The target is a YceI family protein from Terrimonas ferruginea.

Target sequence: MKRITGMALLLLTMMACNKKDDKDTSYKLDATTSKAYWKGSAPDHHHTGSLQVKGDFTIDENGMINGGSFTMPISSIENFDLQGPEKQMLLDHLQSITFFNMLVHPEASYEITHVEAYTGEEGIANANYKLTGMFTLLGNTRVLSFPIRISRTNDQLLAQAVFSFNRLDWGMGAFNDPTQGLYILPDINIILDIAARKK

Starting minibinder: MSEELERLREMFEDEDIDIDVFFDSTYEFYLEFRREIRRAVRRRNRRRALEAQEALAEIFYLHYRFLVRNGIPHQAF

The predicted pose of the binder on its target:
Amino acid sequence: MKRITGMALLLLTMMACNKKDDKDTSYKLDATTSKAYWKGSAPDHHHTGSLQVKGDFTIDENGMINGGSFTMPISSIENFDLQGPEKQMLLDHLQSITFFNMLVHPEASYEITHVEAYTGEEGIANANYKLTGMFTLLGNTRVLSFPIRISRTNDQLLAQAVFSFNRLDWGMGAFNDPTQGLYILPDINIILDIAARKK
Amino acid sequence: MSEELERLREMFEDEDIDIDVFFDSTYEFYLEFRREIRRAVRRRNRRRALEAQEALAEIFYLHYRFLVRNGIPHQAF
């Protein structure tokens, strides 16, 4: 048995599970408060900031997420730790062909393909689900999974996650030689802070 | 645009260049290319926008190489 057969079957199962049911509840993210907080690091310092997260998702009768599509406009990138001209230079550099290449790839995106209950200890404290989905960055699409904590208050849903991804897997390869004076670690740390409401 | 970038490369190769003069020049060229990108996008001139952005990326590269060469902390990297 080849592993390719198992991967194809899993893909078909995920596609079938993405069908919406009449009883599903739709939620829309609050784009002004929903953020992906990023941290990029060099060996001796780091920078932090955010990207806006837009999108929507659905929850079935059992409270399980069963689909969702999200975008992060690169034009929404912010930096927290720098000031004045240095901040603007960093943001312009991040938006350039060296990193996000915003003129060619104006958005990163994520599409949920699988959700499962989670009782492990990795990621955000008290995570209750693990998301798996297709993350697209620089036009390159790869699977990305992470634990997430989802809680409800009235008609609002809050979600938080803590994870990292390797920028090299998506082709963001600048400054990747640790023997050089200009080196950026491959791992990018992410904190998600999402607020959504019923449509 | 290529004339400005070539001048900055020449200044970078000058081992006796004054540090403040180099940084003032890189910042002046950065602002010029930043304006050109905005102008090109507004005029829907994609080729010009991409060319100006590539020039801007080289300005950043020279800037950070100059910091490393001179032992100056590179906080904005």

Every structure and binding effect described here is computed rather than measured.

Binder loop residue H74 only grazes target H45, G181 and L182. Would H74M hurt how this binder sticks?

Prediction: No, likely no real effect. M74 rests against target L182 and forms a backbone hydrogen bond with H45, but the starting design remains the running best.

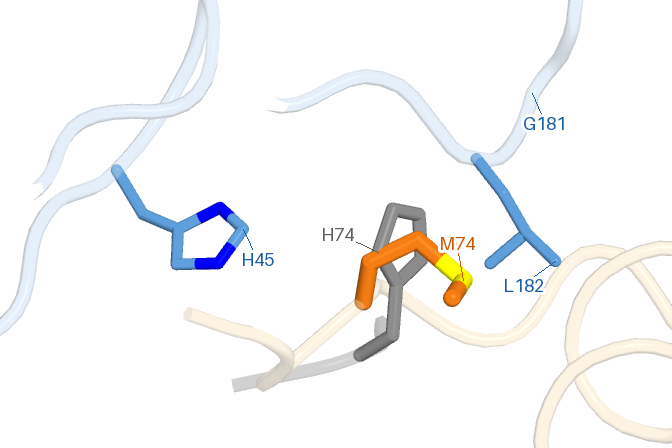
H74M near target H45, G181 and L182, with the old side chain gray, the new one orange and target residues blue. Only one of the repeated predictions is pictured each time, with dashes for its possible hydrogen bonds; the description keeps to bonds found in a majority of the models.

On the binder's third helix, L50 touches target L103, and F60 lies against target M89, D92 and H93. In which direction does L50I with F60D push binding?

Prediction: Sharply downward, with no reliable complex modelled. Replacing a ring with a negative charge beside target D92 is a plausible cause, though L50I may contribute.

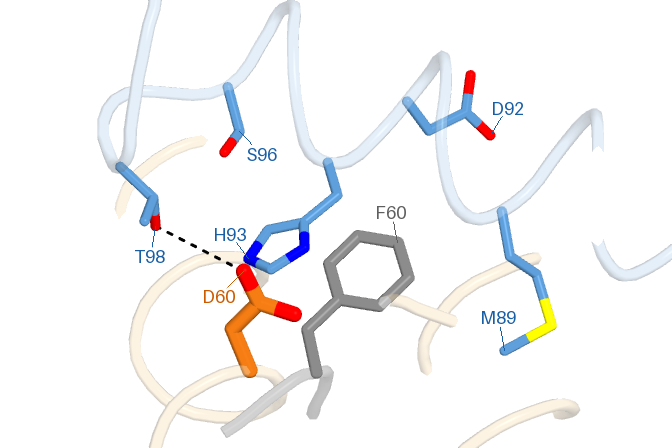
F60D with target M89, D92, H93, S96 and T98.

R34, on the binder's second helix, touches target Q88 and forms a salt bridge with D92. Would the R34D candidate bind weaker than the running best, or stronger?

Prediction: Much weaker, most likely. No dependable binding arrangement emerges, probably because target D92 loses its positive partner and faces another acid.

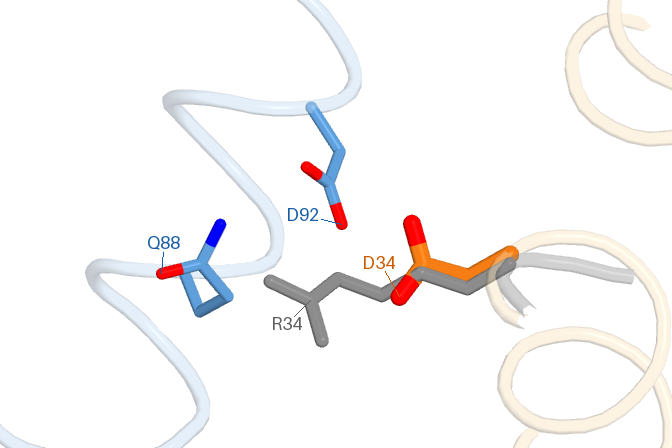
R34D with target Q88 and D92.

Binder Y64, on the third helix, contacts target H93 and L182. Does combining Y64K with R34F, at the salt bridge position, tighten binding?

Prediction: No, it binds far less tightly, and its placement is uncertain. Phenylalanine cannot pair with target D92, and lysine lacks tyrosine's flat packing surface; either could matter.

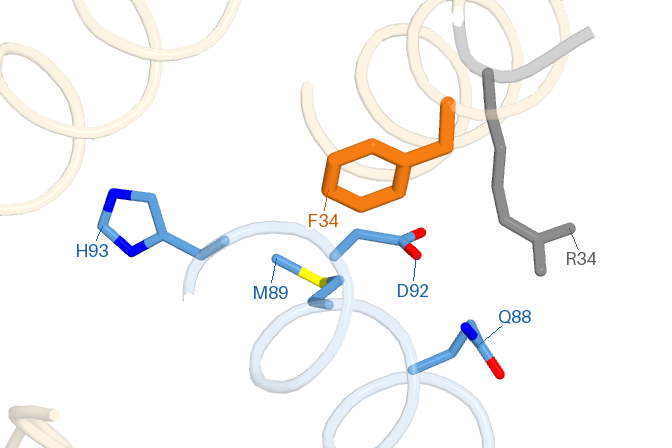
R34F with target Q88, M89, D92 and H93.

Suppose we might order E54R, which changes a third-helix binder residue that just brushes target I97. Does it bind better or worse?

Prediction: Neither, it's about the same. R54 finds no lasting partner, suggesting that charge matters little here. The starting design stays.

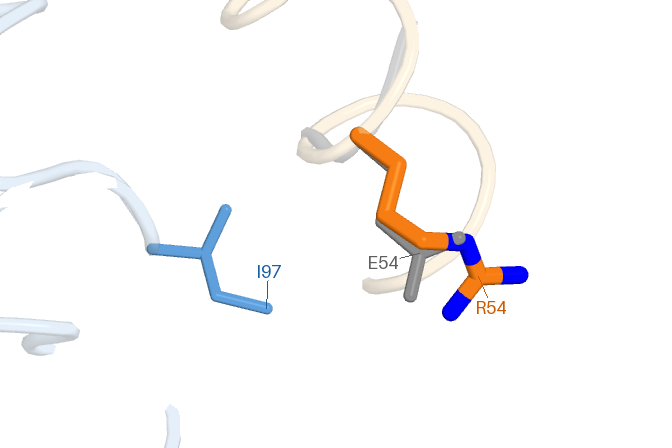
E54R beside target I97.

Binder Q53, on the third helix, meets target S96 and L103, while loop residue A76 skims target H47, L82, E86 and L90. Would Q53N with A76S hurt binding?

Prediction: No, it should help, actually. The shorter N53 keeps both contacts, S76 settles against target E86, and binder R65 now reaches target L182. Small polar residues may fit these spots well, but neither mutation can be credited alone. This becomes the running best, and both carry forward.

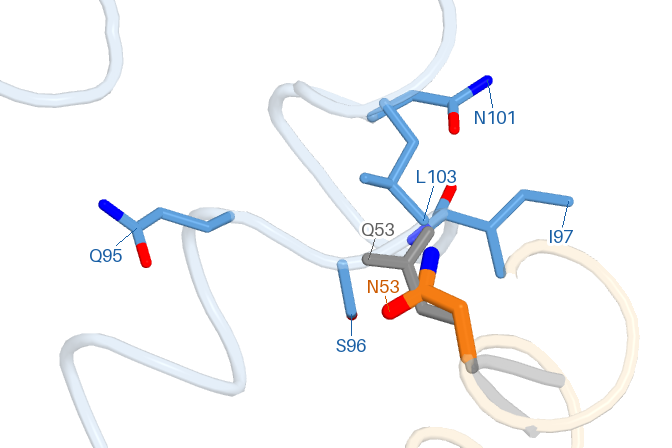
Q53N with target Q95, S96, I97, N101 and L103.

Binder R34 pairs with target D92, and A49, on the third helix, lightly touches target L103. Which way does R34Y with A49L push binding?

Prediction: Steeply downward, without a trustworthy complex. Tyrosine can donate a hydrogen bond but has no positive charge, so the missing salt bridge is again suspect. The effect of A49L cannot be separated.

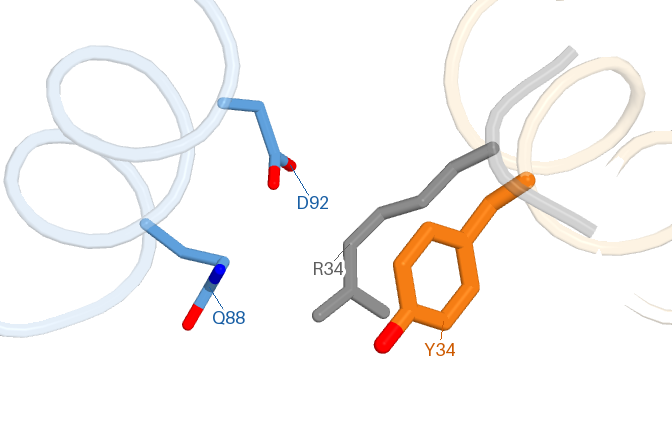
R34Y overlaid on the earlier design's pose, with target Q88 and D92.

In the running best, binder E54 rests against target I97. Would E54I, together with R34F opposite target Q88 and D92, bind weaker or stronger?

Prediction: Much weaker, most likely, with no settled position on the target. Since position 54 tolerated arginine, losing R34 is the likelier cause.

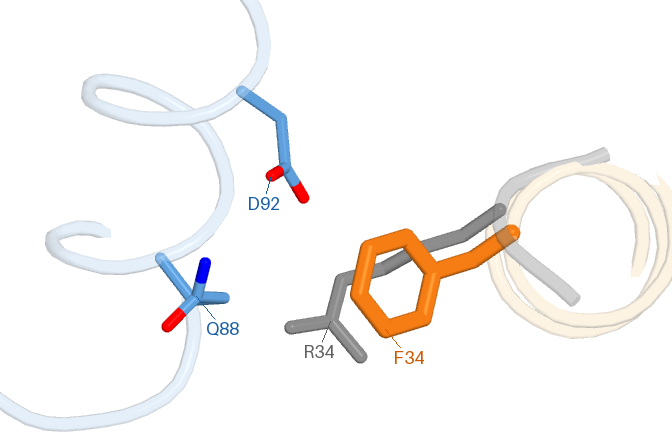
R34F overlaid on the earlier design's pose, with target Q88 and D92.

Binder L56, on the third helix, has no regular target partner, while Y64 touches target H93 and L182. Does L56M with Y64F bind more tightly than the running best?

Prediction: No, just as tightly. M56 reaches target D92, and F64 keeps the tyrosine's contacts, suggesting that the hydroxyl is dispensable. Other contacts come and go, and neither mutation is kept.

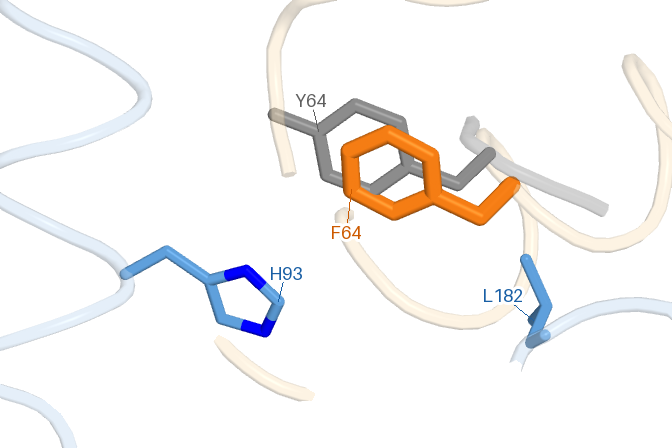
Y64F with target H93 and L182.

Consider ordering L50N with Y64E, at the binder's contacts with target L103 and with H93 and L182, respectively. Better or worse?

Prediction: Worse; binding drops heavily. N50 lets go of target L103, E64 keeps L182 but loses H93, and binder F77 separates from target F175. Both mutations put polar groups against leucines, probably weakening hydrophobic packing.

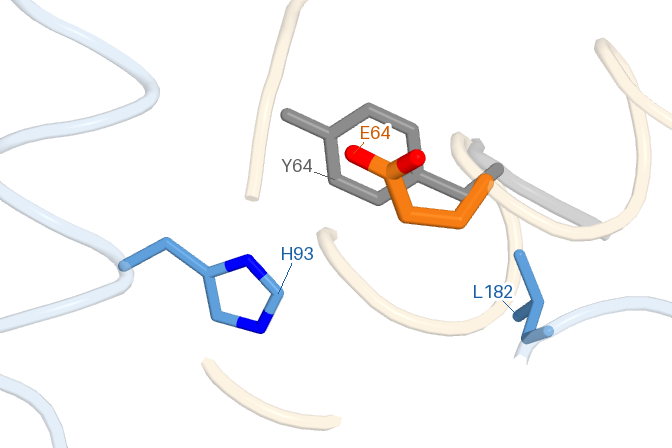
Y64E with target H93 and L182.

Would L50Y alone, enlarging the binder side chain that touches target L103, hurt binding?

Prediction: Yes, it should hurt. Y50 reaches both L103 and V104 on the target, but binder Y27 loses target P85. The bulkier ring may shift how the helices sit, so an added contact need not be a gain.

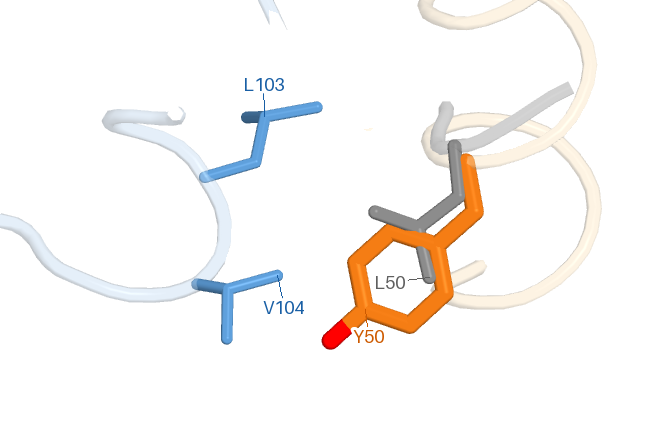
L50Y with target L103 and V104.

Binder A57, on the third helix, sits at the fringe of target S96, I97 and T98. In which direction does A57Y push binding when joined by R34N, opposite target D92?

Prediction: Far downward, with no credible complex. Asparagine is short and neutral, so it cannot replace the salt bridge. Y57 might also crowd the target loop.

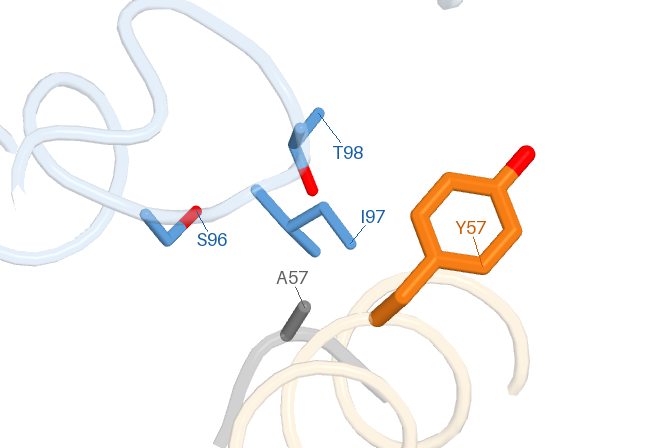
A57Y with target S96, I97 and T98.

Binder Y61, on the third helix, contacts target F175, and S76 contacts target E86. Would Y61L with S76D bind weaker or stronger?

Prediction: Probably neither; roughly equal. L61 still meets F175, and D76 touches target L82 and E86, while binder R65 leaves target L182. Both positions seem tolerant, but the running best is unchanged.

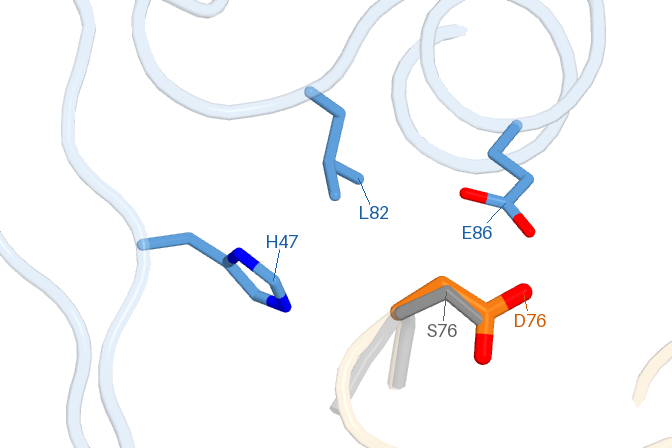
S76D with target H47, L82 and E86.

Binder H74 still makes only glancing contact with target H45, G181 and L182. Does H74L bind more tightly than the running best?

Prediction: Yes, more tightly. L74 forms a backbone hydrogen bond with H45 and nestles against G181 and L182. Methionine made that bond too, in the starting design, so the gain may come from leucine's compact, branched shape. Binder Y64 gains target F175 and F77 gains target H93, while some third-helix contacts lapse. H74L joins the running best.

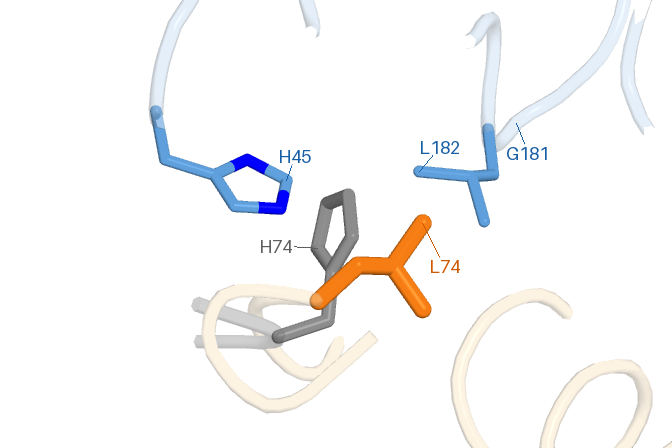
H74L with target H45, G181 and L182.

Binder Y30, on the second helix, lies against target M89 and D92 and hydrogen-bonds to D92; F60 touches both, plus H93. Is Y30E with F60M a better or worse candidate to order?

Prediction: Worse; binding drops a long way, and the complex cannot be placed reliably. Two rings leave the same patch and an acid arrives near target D92, so either mutation could be responsible.

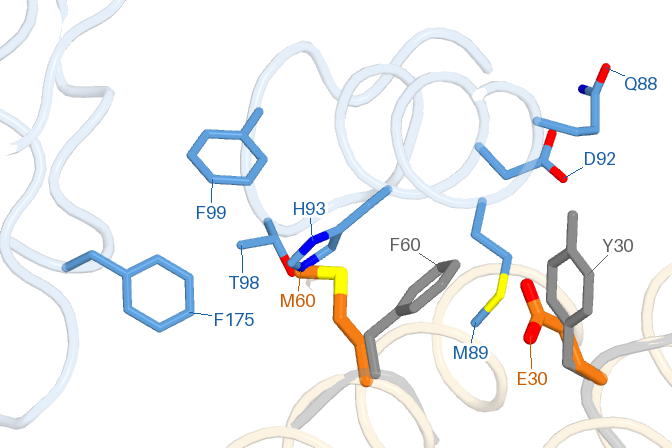
Y30E and F60M overlaid on the earlier design's pose, with target Q88, M89, D92, H93, T98, F99 and F175.

Binder loop residue Q75 touches target H45 and makes a backbone hydrogen bond with H47. Would Q75R hurt binding?

Prediction: No, likely no real effect. R75 loses the H45 contact but keeps the hydrogen bond, suggesting that the backbone matters most here. The mutation is not kept.

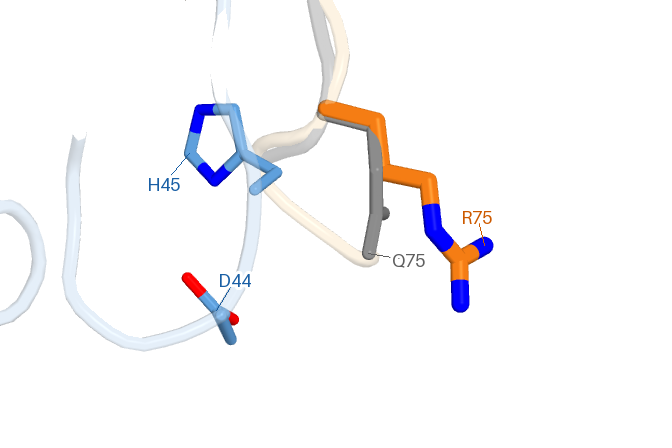
Q75R with target D44 and H45.

Binder R65, on the third helix, now has no consistent target contact. In which direction does R65S push binding?

Prediction: Nowhere; it stays put. S65 just grazes target L182, and neighboring contacts reshuffle with no apparent net gain. The running best stands.

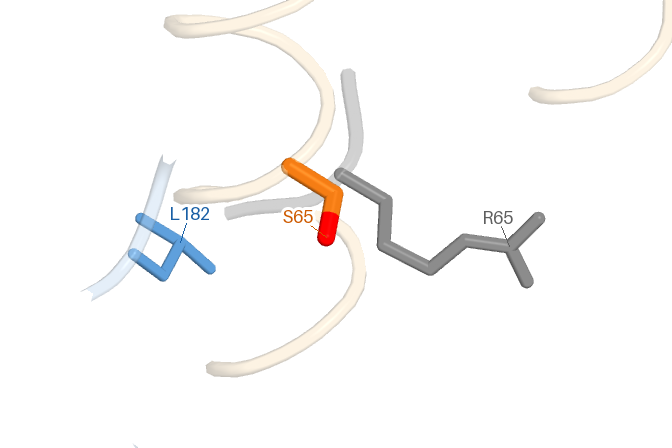
R65S beside target L182.

The best design overall carries Q53N, H74L and A76S, and is predicted to bind far better than the start.

Final sequence: MSEELERLREMFEDEDIDIDVFFDSTYEFYLEFRREIRRAVRRRNRRRALEANEALAEIFYLHYRFLVRNGIPLQSF

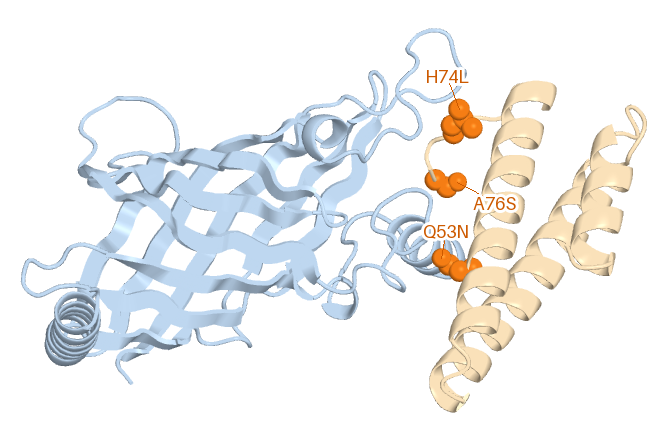
The final complex, with the target pale blue, the binder pale orange and the mutated side chains as orange spheres.

So what does this target want? Along its helix, the predictions favor arginine at binder position 34 to pair with target D92, and aromatic rings at 27, 30 and 60 around target M89. Every candidate lacking R34 fares far worse, though only R34D tests it alone. The case for Y30 and F60 rests on paired mutations, and for Y27 on contacts only.

At the target's loops, the predictions favor binder leucine at 50 against L103, a ring at 64 against L182, and leucine at 74 against G181 and L182. The binder's tail, through F77, supplies backbone hydrogen bonds to target H45 and H47. The small polar pair N53 and S76 is favored, while positions 54, 65 and 75 appear forgiving.

The predictions argue against acids at binder positions 30, 34 and 60, charge at 64, and either a polar residue or a bulky ring at 50.